# A nanobody against an HK97 gp10 family phage protein: design review

The target was an HK97 gp10 family phage protein from Enterococcus, shown here as a sequence that may be only one domain of it. Its site posed a mixed chemical problem. Helices offered leucine, valine, methionine and phenylalanine side chains, which favor greasy partners, while a neighboring strand and loops offered exposed backbone and lysines, which call for polar ones. A binder had to serve both.

Target sequence: MKVSLGYKGVDELLKHLEEAVTLRDVQMVVKTNGAELTKRMQEKARFNGHWEGDVFVHPTGFTRRSIRMWLLEGGFVAQVGPQSDYSPYLEYGTRFMSAQPFVGPAFNVQKAIFMKDMQRLFK

Starting nanobody sequence: QVQLQESGGGLVQAGGSLRLSCAVSGSISSNALMGWYRQAPGKQREFVASIVNPSLILYRDSVKGRFTISRDNAKNTVYLQMNSLKPEDTAVYYCNANDIPAAIDAGFEYYWGQGTQVTVSS

Residues were numbered sequentially along each chain as shown. All structures and binding outcomes described here came from a structure prediction model; none was measured.

In the starting model, the binder's CDR2 faced the target's helices, and its CDR3 ran from the helical residues Lys111 and Phe114 to the strand around Ser4. CDR1 sat between them, near Tyr7 and Met115.

## 1. p.Leu56Phe

This design carried one change, p.Leu56Phe, in CDR2. The variant was predicted to engage the target far less strongly than the working design, here the starting nanobody, which was kept. Binder Leu56 had packed against target Val26. With phenylalanine, the model no longer settled on a reliable placement, so the new contacts could not be read and the cause stayed open.

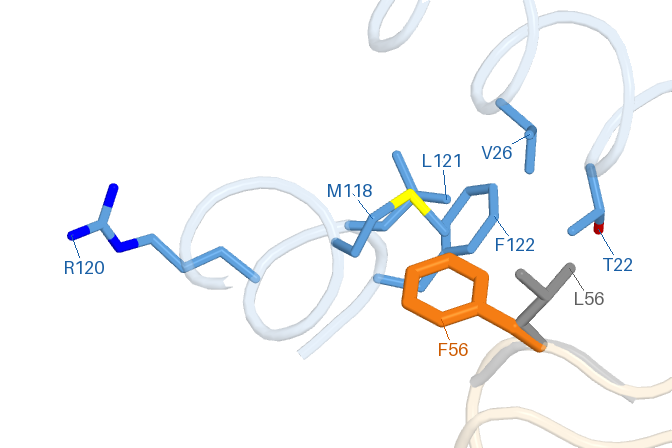
Close-up of p.Leu56Phe laid onto the earlier design's pose, with the old side chain gray, the new one orange and target residues, including Thr22, Val26 and Phe122, blue. Only one of the repeated predictions is pictured each time, with dashes for its possible hydrogen bonds; some don't hold up in repeat predictions, and the text doesn't count them.

## 2. p.Ile104Gly

The single change was p.Ile104Gly, in CDR3. For binding to the target, it was predicted to be strongly detrimental, and the working design was unchanged. Binder Ile104 had packed on target Met1, Val3, Glu91, Val103 and Gly104. Glycine has no side chain to cover that surface, which probably explains why the predicted complex lost its definition.

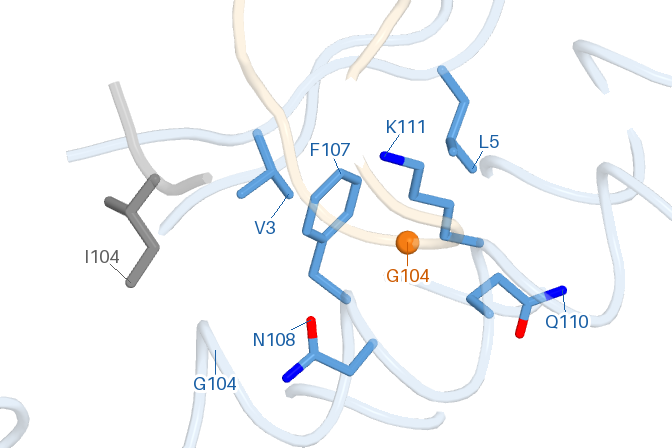
Close-up of p.Ile104Gly laid onto the earlier design's pose, with target residues including Val3, Gly104 and Phe107.

## 3. p.Pro101Ala, p.Ile104Gly and p.Asp105Glu

Three CDR3 changes came together: p.Pro101Ala, p.Ile104Gly and p.Asp105Glu. By prediction, they may render the binder much less potent at binding the target than the working design, which was retained. Pro101 had made a backbone hydrogen bond to target Lys111. Asp105 had packed on Met1 and hydrogen-bonded to Lys2 through both its backbone and its side chain. No dependable pose emerged. Losing the Ile104 side chain was a likely contributor, but the effects of the other two changes could not be separated.

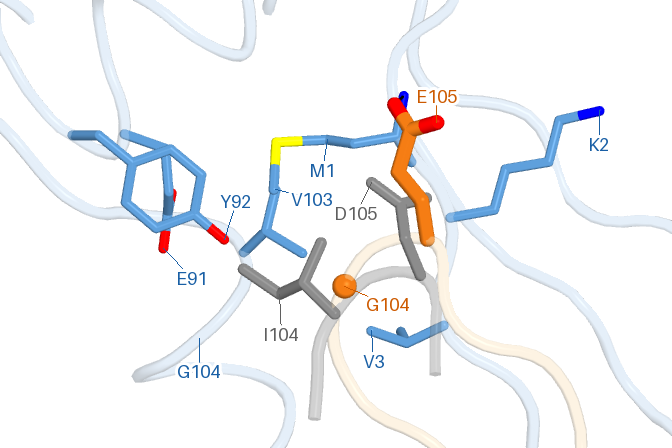
Close-up of p.Ile104Gly and p.Asp105Glu, with target residues including Met1, Lys2, Val3 and Val103.

## 4. p.Leu33Tyr, p.Phe108Asp and p.Tyr110Leu

This design combined p.Leu33Tyr in CDR1 with p.Phe108Asp and p.Tyr110Leu in CDR3. It was predicted to engage the target far less strongly than the working design, which stood. Leu33 had only grazed target Tyr7 and Val10, whereas Phe108 had packed across Ser4, Gly6, Tyr7, Lys8 and Val77, and Tyr110 had covered Lys8. The model gave no trustworthy arrangement. Replacing the aromatic Phe108 with a small charged residue may have cost much of that cover, though the three changes were not tested apart.

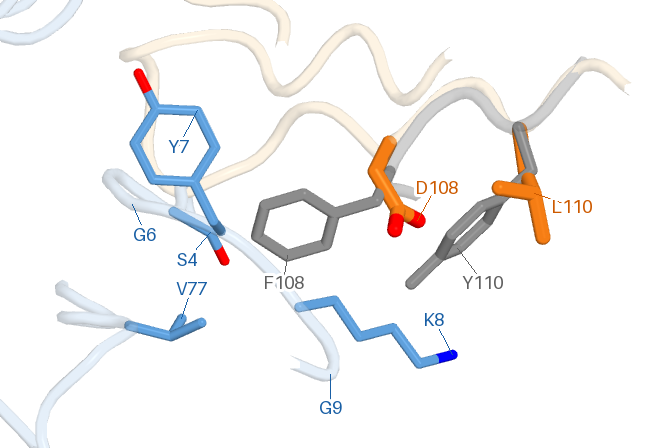
Close-up of p.Phe108Asp and p.Tyr110Leu laid onto the earlier design's pose, with target residues including Ser4, Tyr7, Lys8 and Val77.

## 5. p.Asn31Met and p.Pro101Ala

The changes were p.Asn31Met in CDR1 and p.Pro101Ala in CDR3. For binding to the target, the pair was predicted to be strongly beneficial, and it became the working design. Asn31 had packed on target Met115 and hydrogen-bonded to that residue's backbone through its side chain. Met31 gave up this bond but packed on Met115, Met118, Gln119 and Phe122, keeping its own backbone bond to Tyr7. Ala101 exchanged the bond to Lys111 for a backbone-to-backbone one with Gly6. Methionine's greasy side chain plausibly suited the helical patch, but the gain belonged to the pair.

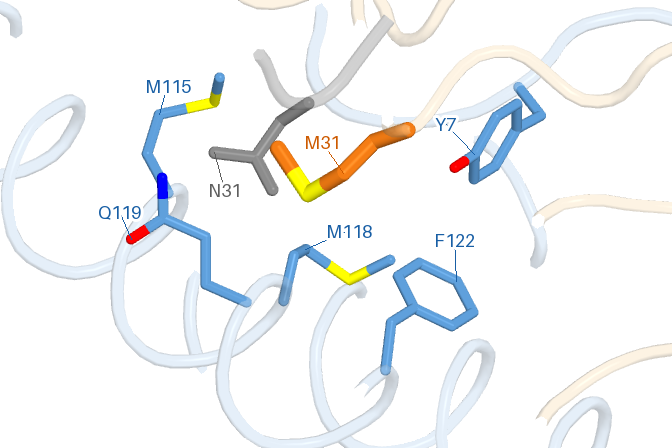
Close-up of p.Asn31Met, with target residues Tyr7, Met115, Met118, Gln119 and Phe122.

## 6. p.Leu33Phe

The one change was p.Leu33Phe, in CDR1. By prediction, it may render the binder more potent at binding the target than the working design, and it was carried forward. Leu33 had packed on target Tyr7 alone. Phe33 also reached Val10, Leu13 and Leu23, and binder Ser50 now touched Leu13. The larger aromatic side chain probably filled this greasy pocket better, outweighing the loss of a few nearby contacts, among them the hydrogen bond from the Asn98 side chain to the backbone of Lys8.

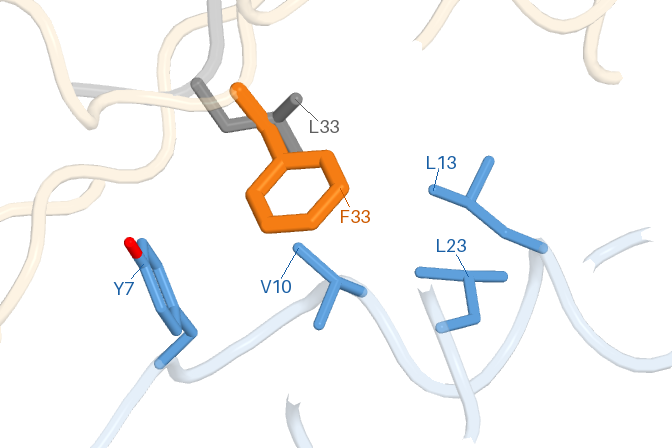
Close-up of p.Leu33Phe, with target residues Tyr7, Val10, Leu13 and Leu23.

## 7. p.Leu58Glu and p.Ala102Leu

This design paired p.Leu58Glu in CDR2 with p.Ala102Leu in CDR3. It was predicted to engage the target far less strongly than the working design, which was kept. Leu58 had packed on target Leu17 and Leu23, and Ala102 on Phe107, Lys111 and Phe114. The predicted complex was too uncertain to interpret. A charged glutamate facing two leucines was a plausible fault, but the larger residue at 102 could equally have contributed.

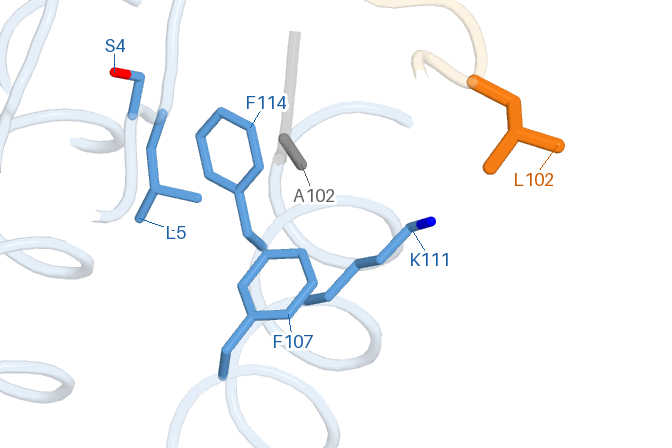
Close-up of p.Ala102Leu laid onto the earlier design's pose, with target residues including Phe107, Lys111 and Phe114.

## 8. p.Ile100Leu and p.Asp105Asn

Two CDR3 changes were made, p.Ile100Leu and p.Asp105Asn. For binding to the target, the pair was predicted to be about neutral, and the working design was not replaced. Leu100 kept Ile100's packing on target Tyr7, Phe114, Met115 and Met118 and added Gly6. Asn105 lost the packing on Met1 but kept both hydrogen bonds to Lys2. The similar size and greasiness of leucine and isoleucine fit this small effect.

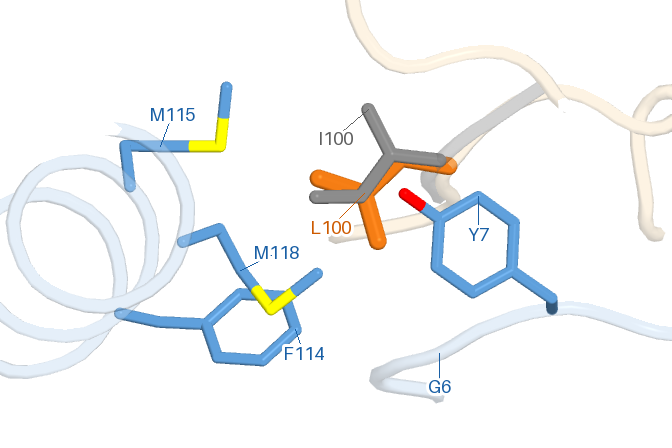
Close-up of p.Ile100Leu, with target residues Gly6, Tyr7, Phe114, Met115 and Met118.

## 9. p.Asn98Gln and p.Ala101Pro

The changes, both in CDR3, were p.Asn98Gln and p.Ala101Pro. By prediction, they may render the binder much less potent at binding the target than the working design, which remained in place. Asn98 had packed on target Gly9 and Val10; Gln98 made only glancing contact there. Pro101 lost the backbone hydrogen bond that Ala101 had shared with Gly6. That loss may have mattered, but neither change was isolated. In CDR2, Val52 and Asn53 also lost their contacts with Phe122.

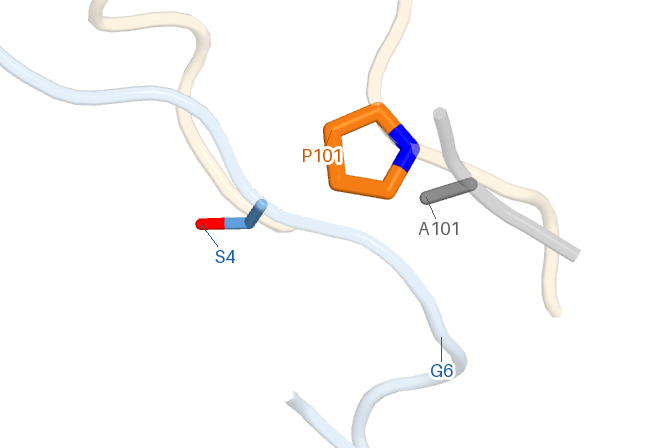
Close-up of p.Ala101Pro, with target residues Ser4 and Gly6.

## 10. p.Asp99Ser and p.Phe108Trp

This design carried p.Asp99Ser and p.Phe108Trp, both in CDR3. It was predicted to engage the target less strongly than the working design, which held. Ser99, like Asp99, lay only at the fringe of target Gly6 and Tyr7. Trp108 kept the packing of Phe108 on Ser4, Lys8 and Val77. Elsewhere, Ser50 lost its contact with Leu13, and Asn98 swapped packing on Gly9 for a hydrogen bond to its backbone. These small shifts did not clearly explain the drop.

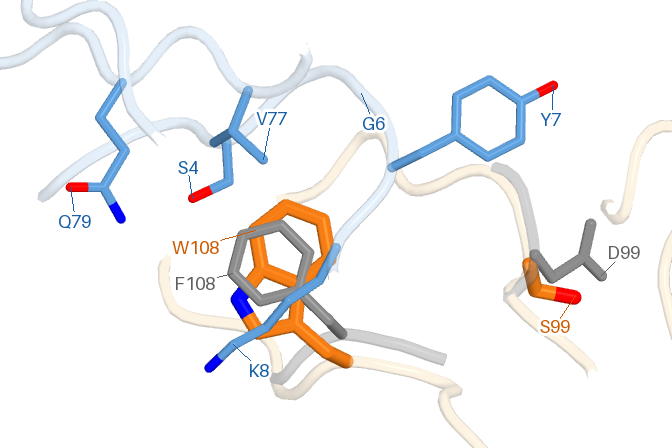
Close-up of p.Asp99Ser and p.Phe108Trp, with target residues including Ser4, Gly6, Lys8 and Val77.

## 11. p.Phe33Met, p.Asp99Arg and p.Ile100Glu

Three changes were combined: p.Phe33Met in CDR1, with p.Asp99Arg and p.Ile100Glu in CDR3. For binding to the target, the set was predicted to be strongly detrimental, so the working design persisted. Phe33 had filled the pocket of target Tyr7, Val10, Leu13 and Leu23, and Ile100 had packed on Tyr7, Phe114, Met115 and Met118. No firm pose replaced theirs. A charged Glu100 was poorly matched to those greasy neighbors, a likely but unisolated cause.

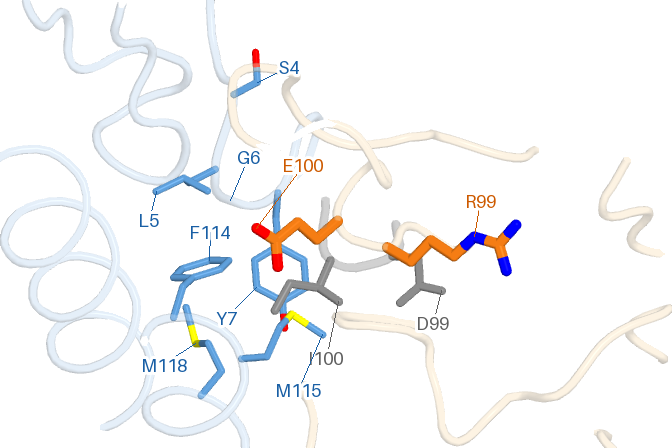
Close-up of p.Asp99Arg and p.Ile100Glu laid onto the earlier design's pose, with target residues including Gly6, Tyr7, Phe114 and Met118.

## 12. p.Phe33Tyr

The single change was p.Phe33Tyr, in CDR1. By prediction, it may render the binder less potent at binding the target than the working design, which was left as it was. Tyr33 kept all four of Phe33's target contacts, Tyr7, Val10, Leu13 and Leu23, and added Phe122, while Asn98 lost its packing on Gly9. Tyrosine's polar hydroxyl gained no hydrogen bond in this greasy pocket, which may account for the penalty.

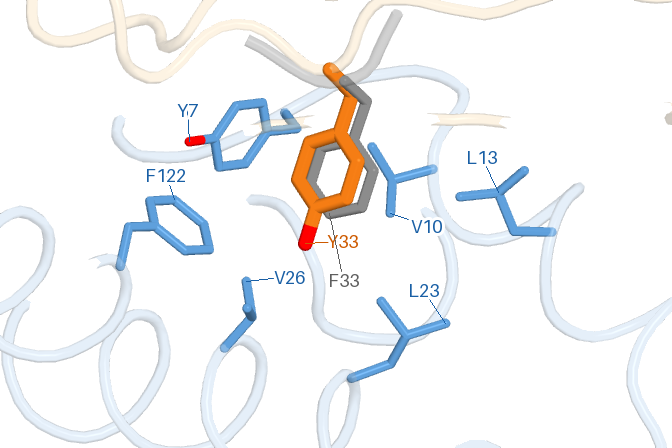
Close-up of p.Phe33Tyr, with target residues including Tyr7, Val10, Leu13, Leu23 and Phe122.

## 13. p.Asn98Gly

The one change was p.Asn98Gly, in CDR3. The variant was predicted to engage the target far less strongly than the working design, which was retained. Asn98 had packed on target Gly9 and Val10; Gly98 merely skimmed Lys8. Phe33 and Leu58 both lost contact with Leu23, and Ala102 lost Phe114. Removing the side chain probably left a gap at the loop and loosened the surrounding fit.

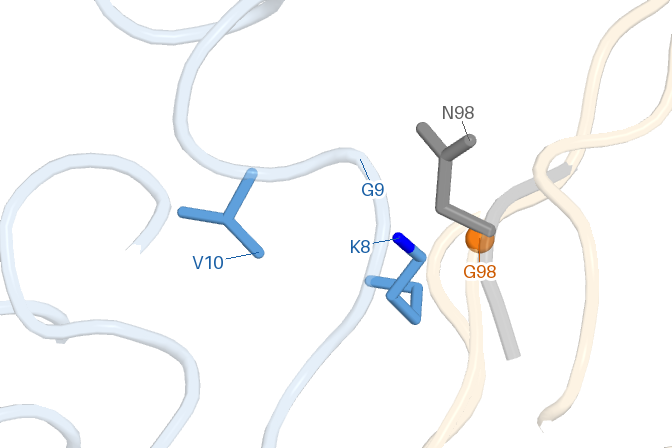
Close-up of p.Asn98Gly, with target residues Lys8, Gly9 and Val10.

## 14. p.Ala32Tyr and p.Ala102Lys

This design joined p.Ala32Tyr in CDR1 to p.Ala102Lys in CDR3. For binding to the target, the pair was predicted to be strongly detrimental, and the working design carried on. Ala32 had only brushed target Tyr7, while Ala102 had packed on Phe107, Lys111 and Phe114. The model could not place the variant with confidence. Both new side chains were much larger than alanine and may have crowded the interface, but their effects were not separated.

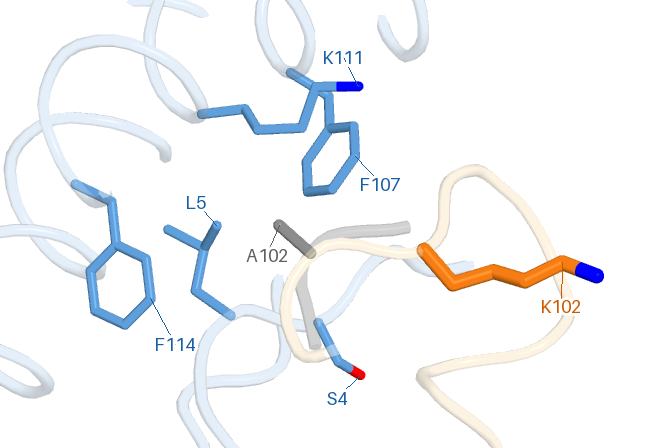
Close-up of p.Ala102Lys laid onto the earlier design's pose, with target residues including Phe107, Lys111 and Phe114.

## 15. p.Ala101Tyr and p.Ala102Glu

Two neighboring CDR3 residues changed, p.Ala101Tyr and p.Ala102Glu. By prediction, they may render the binder much less potent at binding the target than the working design, which was not displaced. Tyr101 kept the backbone hydrogen bond with target Gly6 and added packing on Ser4. Glu102 still touched Phe107 and Lys111 but lost Phe114. Asp105 also lost Met1, and Tyr110 lost Lys8. A polar, charged residue beside Phe114 may have fitted poorly, though the pair was not split.

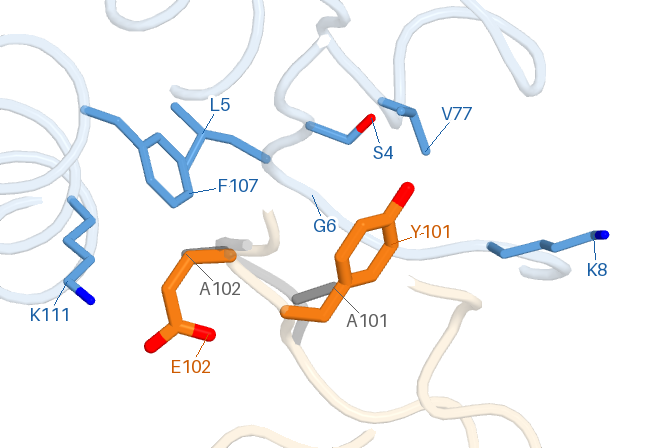
Close-up of p.Ala101Tyr and p.Ala102Glu, with target residues including Ser4, Gly6, Phe107 and Lys111.

## 16. p.Ala103Phe

The single change was p.Ala103Phe, in CDR3. The variant was predicted to engage the target about as strongly as the working design, which was kept. Phe103 preserved the backbone-to-backbone hydrogen bond with target Ser4 and added side-chain packing on the same residue, while neighboring Ala102 lost Phe114. One modest gain against one modest loss was consistent with the flat result.

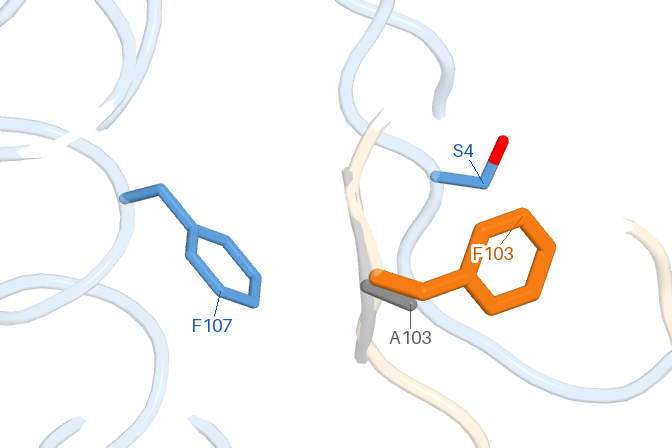
Close-up of p.Ala103Phe, with target residues Ser4 and Phe107.

## 17. p.Leu56Tyr, p.Leu58Tyr and p.Ala101Ile

The changes were p.Leu56Tyr and p.Leu58Tyr in CDR2 and p.Ala101Ile in CDR3. For binding to the target, the trio was predicted to be beneficial, and it became the working design. Tyr56 kept Leu56's packing on target Thr22 and Phe122 and added a side-chain hydrogen bond to the backbone of Leu121. Tyr58 kept Leu17 and Leu23, added Leu13 and hydrogen-bonded to Thr22. Ile101 kept the backbone bond with Gly6 and gained packing on Ser4. Tyrosine can pair greasy contact with hydrogen bonding, which plausibly helped, but credit was shared among all three.

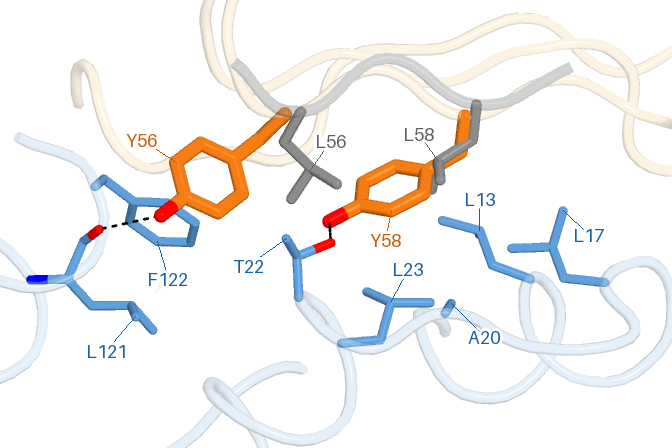
Close-up of p.Leu56Tyr and p.Leu58Tyr, with target residues including Leu13, Leu17, Thr22, Leu121 and Phe122.

## The best design

This last working design was the best overall, and was predicted to engage the target far more strongly than the starting nanobody. It differed from the start by p.Asn31Met, p.Leu33Phe, p.Leu56Tyr, p.Leu58Tyr and p.Pro101Ile.

Final nanobody sequence: QVQLQESGGGLVQAGGSLRLSCAVSGSISSMAFMGWYRQAPGKQREFVASIVNPSYIYYRDSVKGRFTISRDNAKNTVYLQMNSLKPEDTAVYYCNANDIIAAIDAGFEYYWGQGTQVTVSS

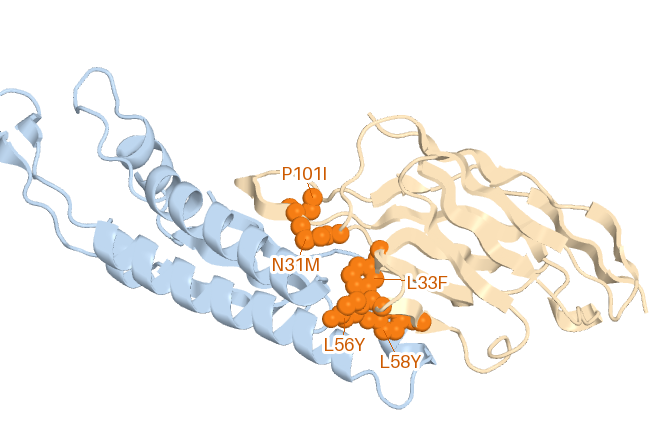
The whole final complex, with the target pale blue, the binder pale orange and the side chains that differ from the start shown as orange spheres.

## What this target wanted from a binder

The clearest lessons came from changes made alone. At binder position 33, the predictions favored phenylalanine, over both leucine and tyrosine, against target Tyr7, Val10, Leu13 and Leu23. Position 98 needed a side chain: asparagine served, and glycine was costly. Position 104 likewise called for a greasy residue such as isoleucine rather than glycine. Position 103 tolerated either alanine or phenylalanine.

Other lessons were less certain, because changes came together. Methionine at 31 appeared to suit the patch around Met118 and Phe122. Tyrosines at 56 and 58 appeared to suit the ground between Leu13 and Phe122, although phenylalanine at 56 had fared badly in the starting background. Isoleucine or leucine seemed acceptable at 100, and aspartate or asparagine at 105, where the hydrogen bonds to Lys2 survived. Position 101 was best filled by isoleucine in the designs tried, with its backbone bonded to Gly6.

The predictions advised against acidic residues at 58, 100 and 108, where the neighbors were largely greasy, and for keeping phenylalanine at 108. They also favored leaving alanine at 102: leucine, lysine and glutamate there all appeared in much weaker designs, though never alone.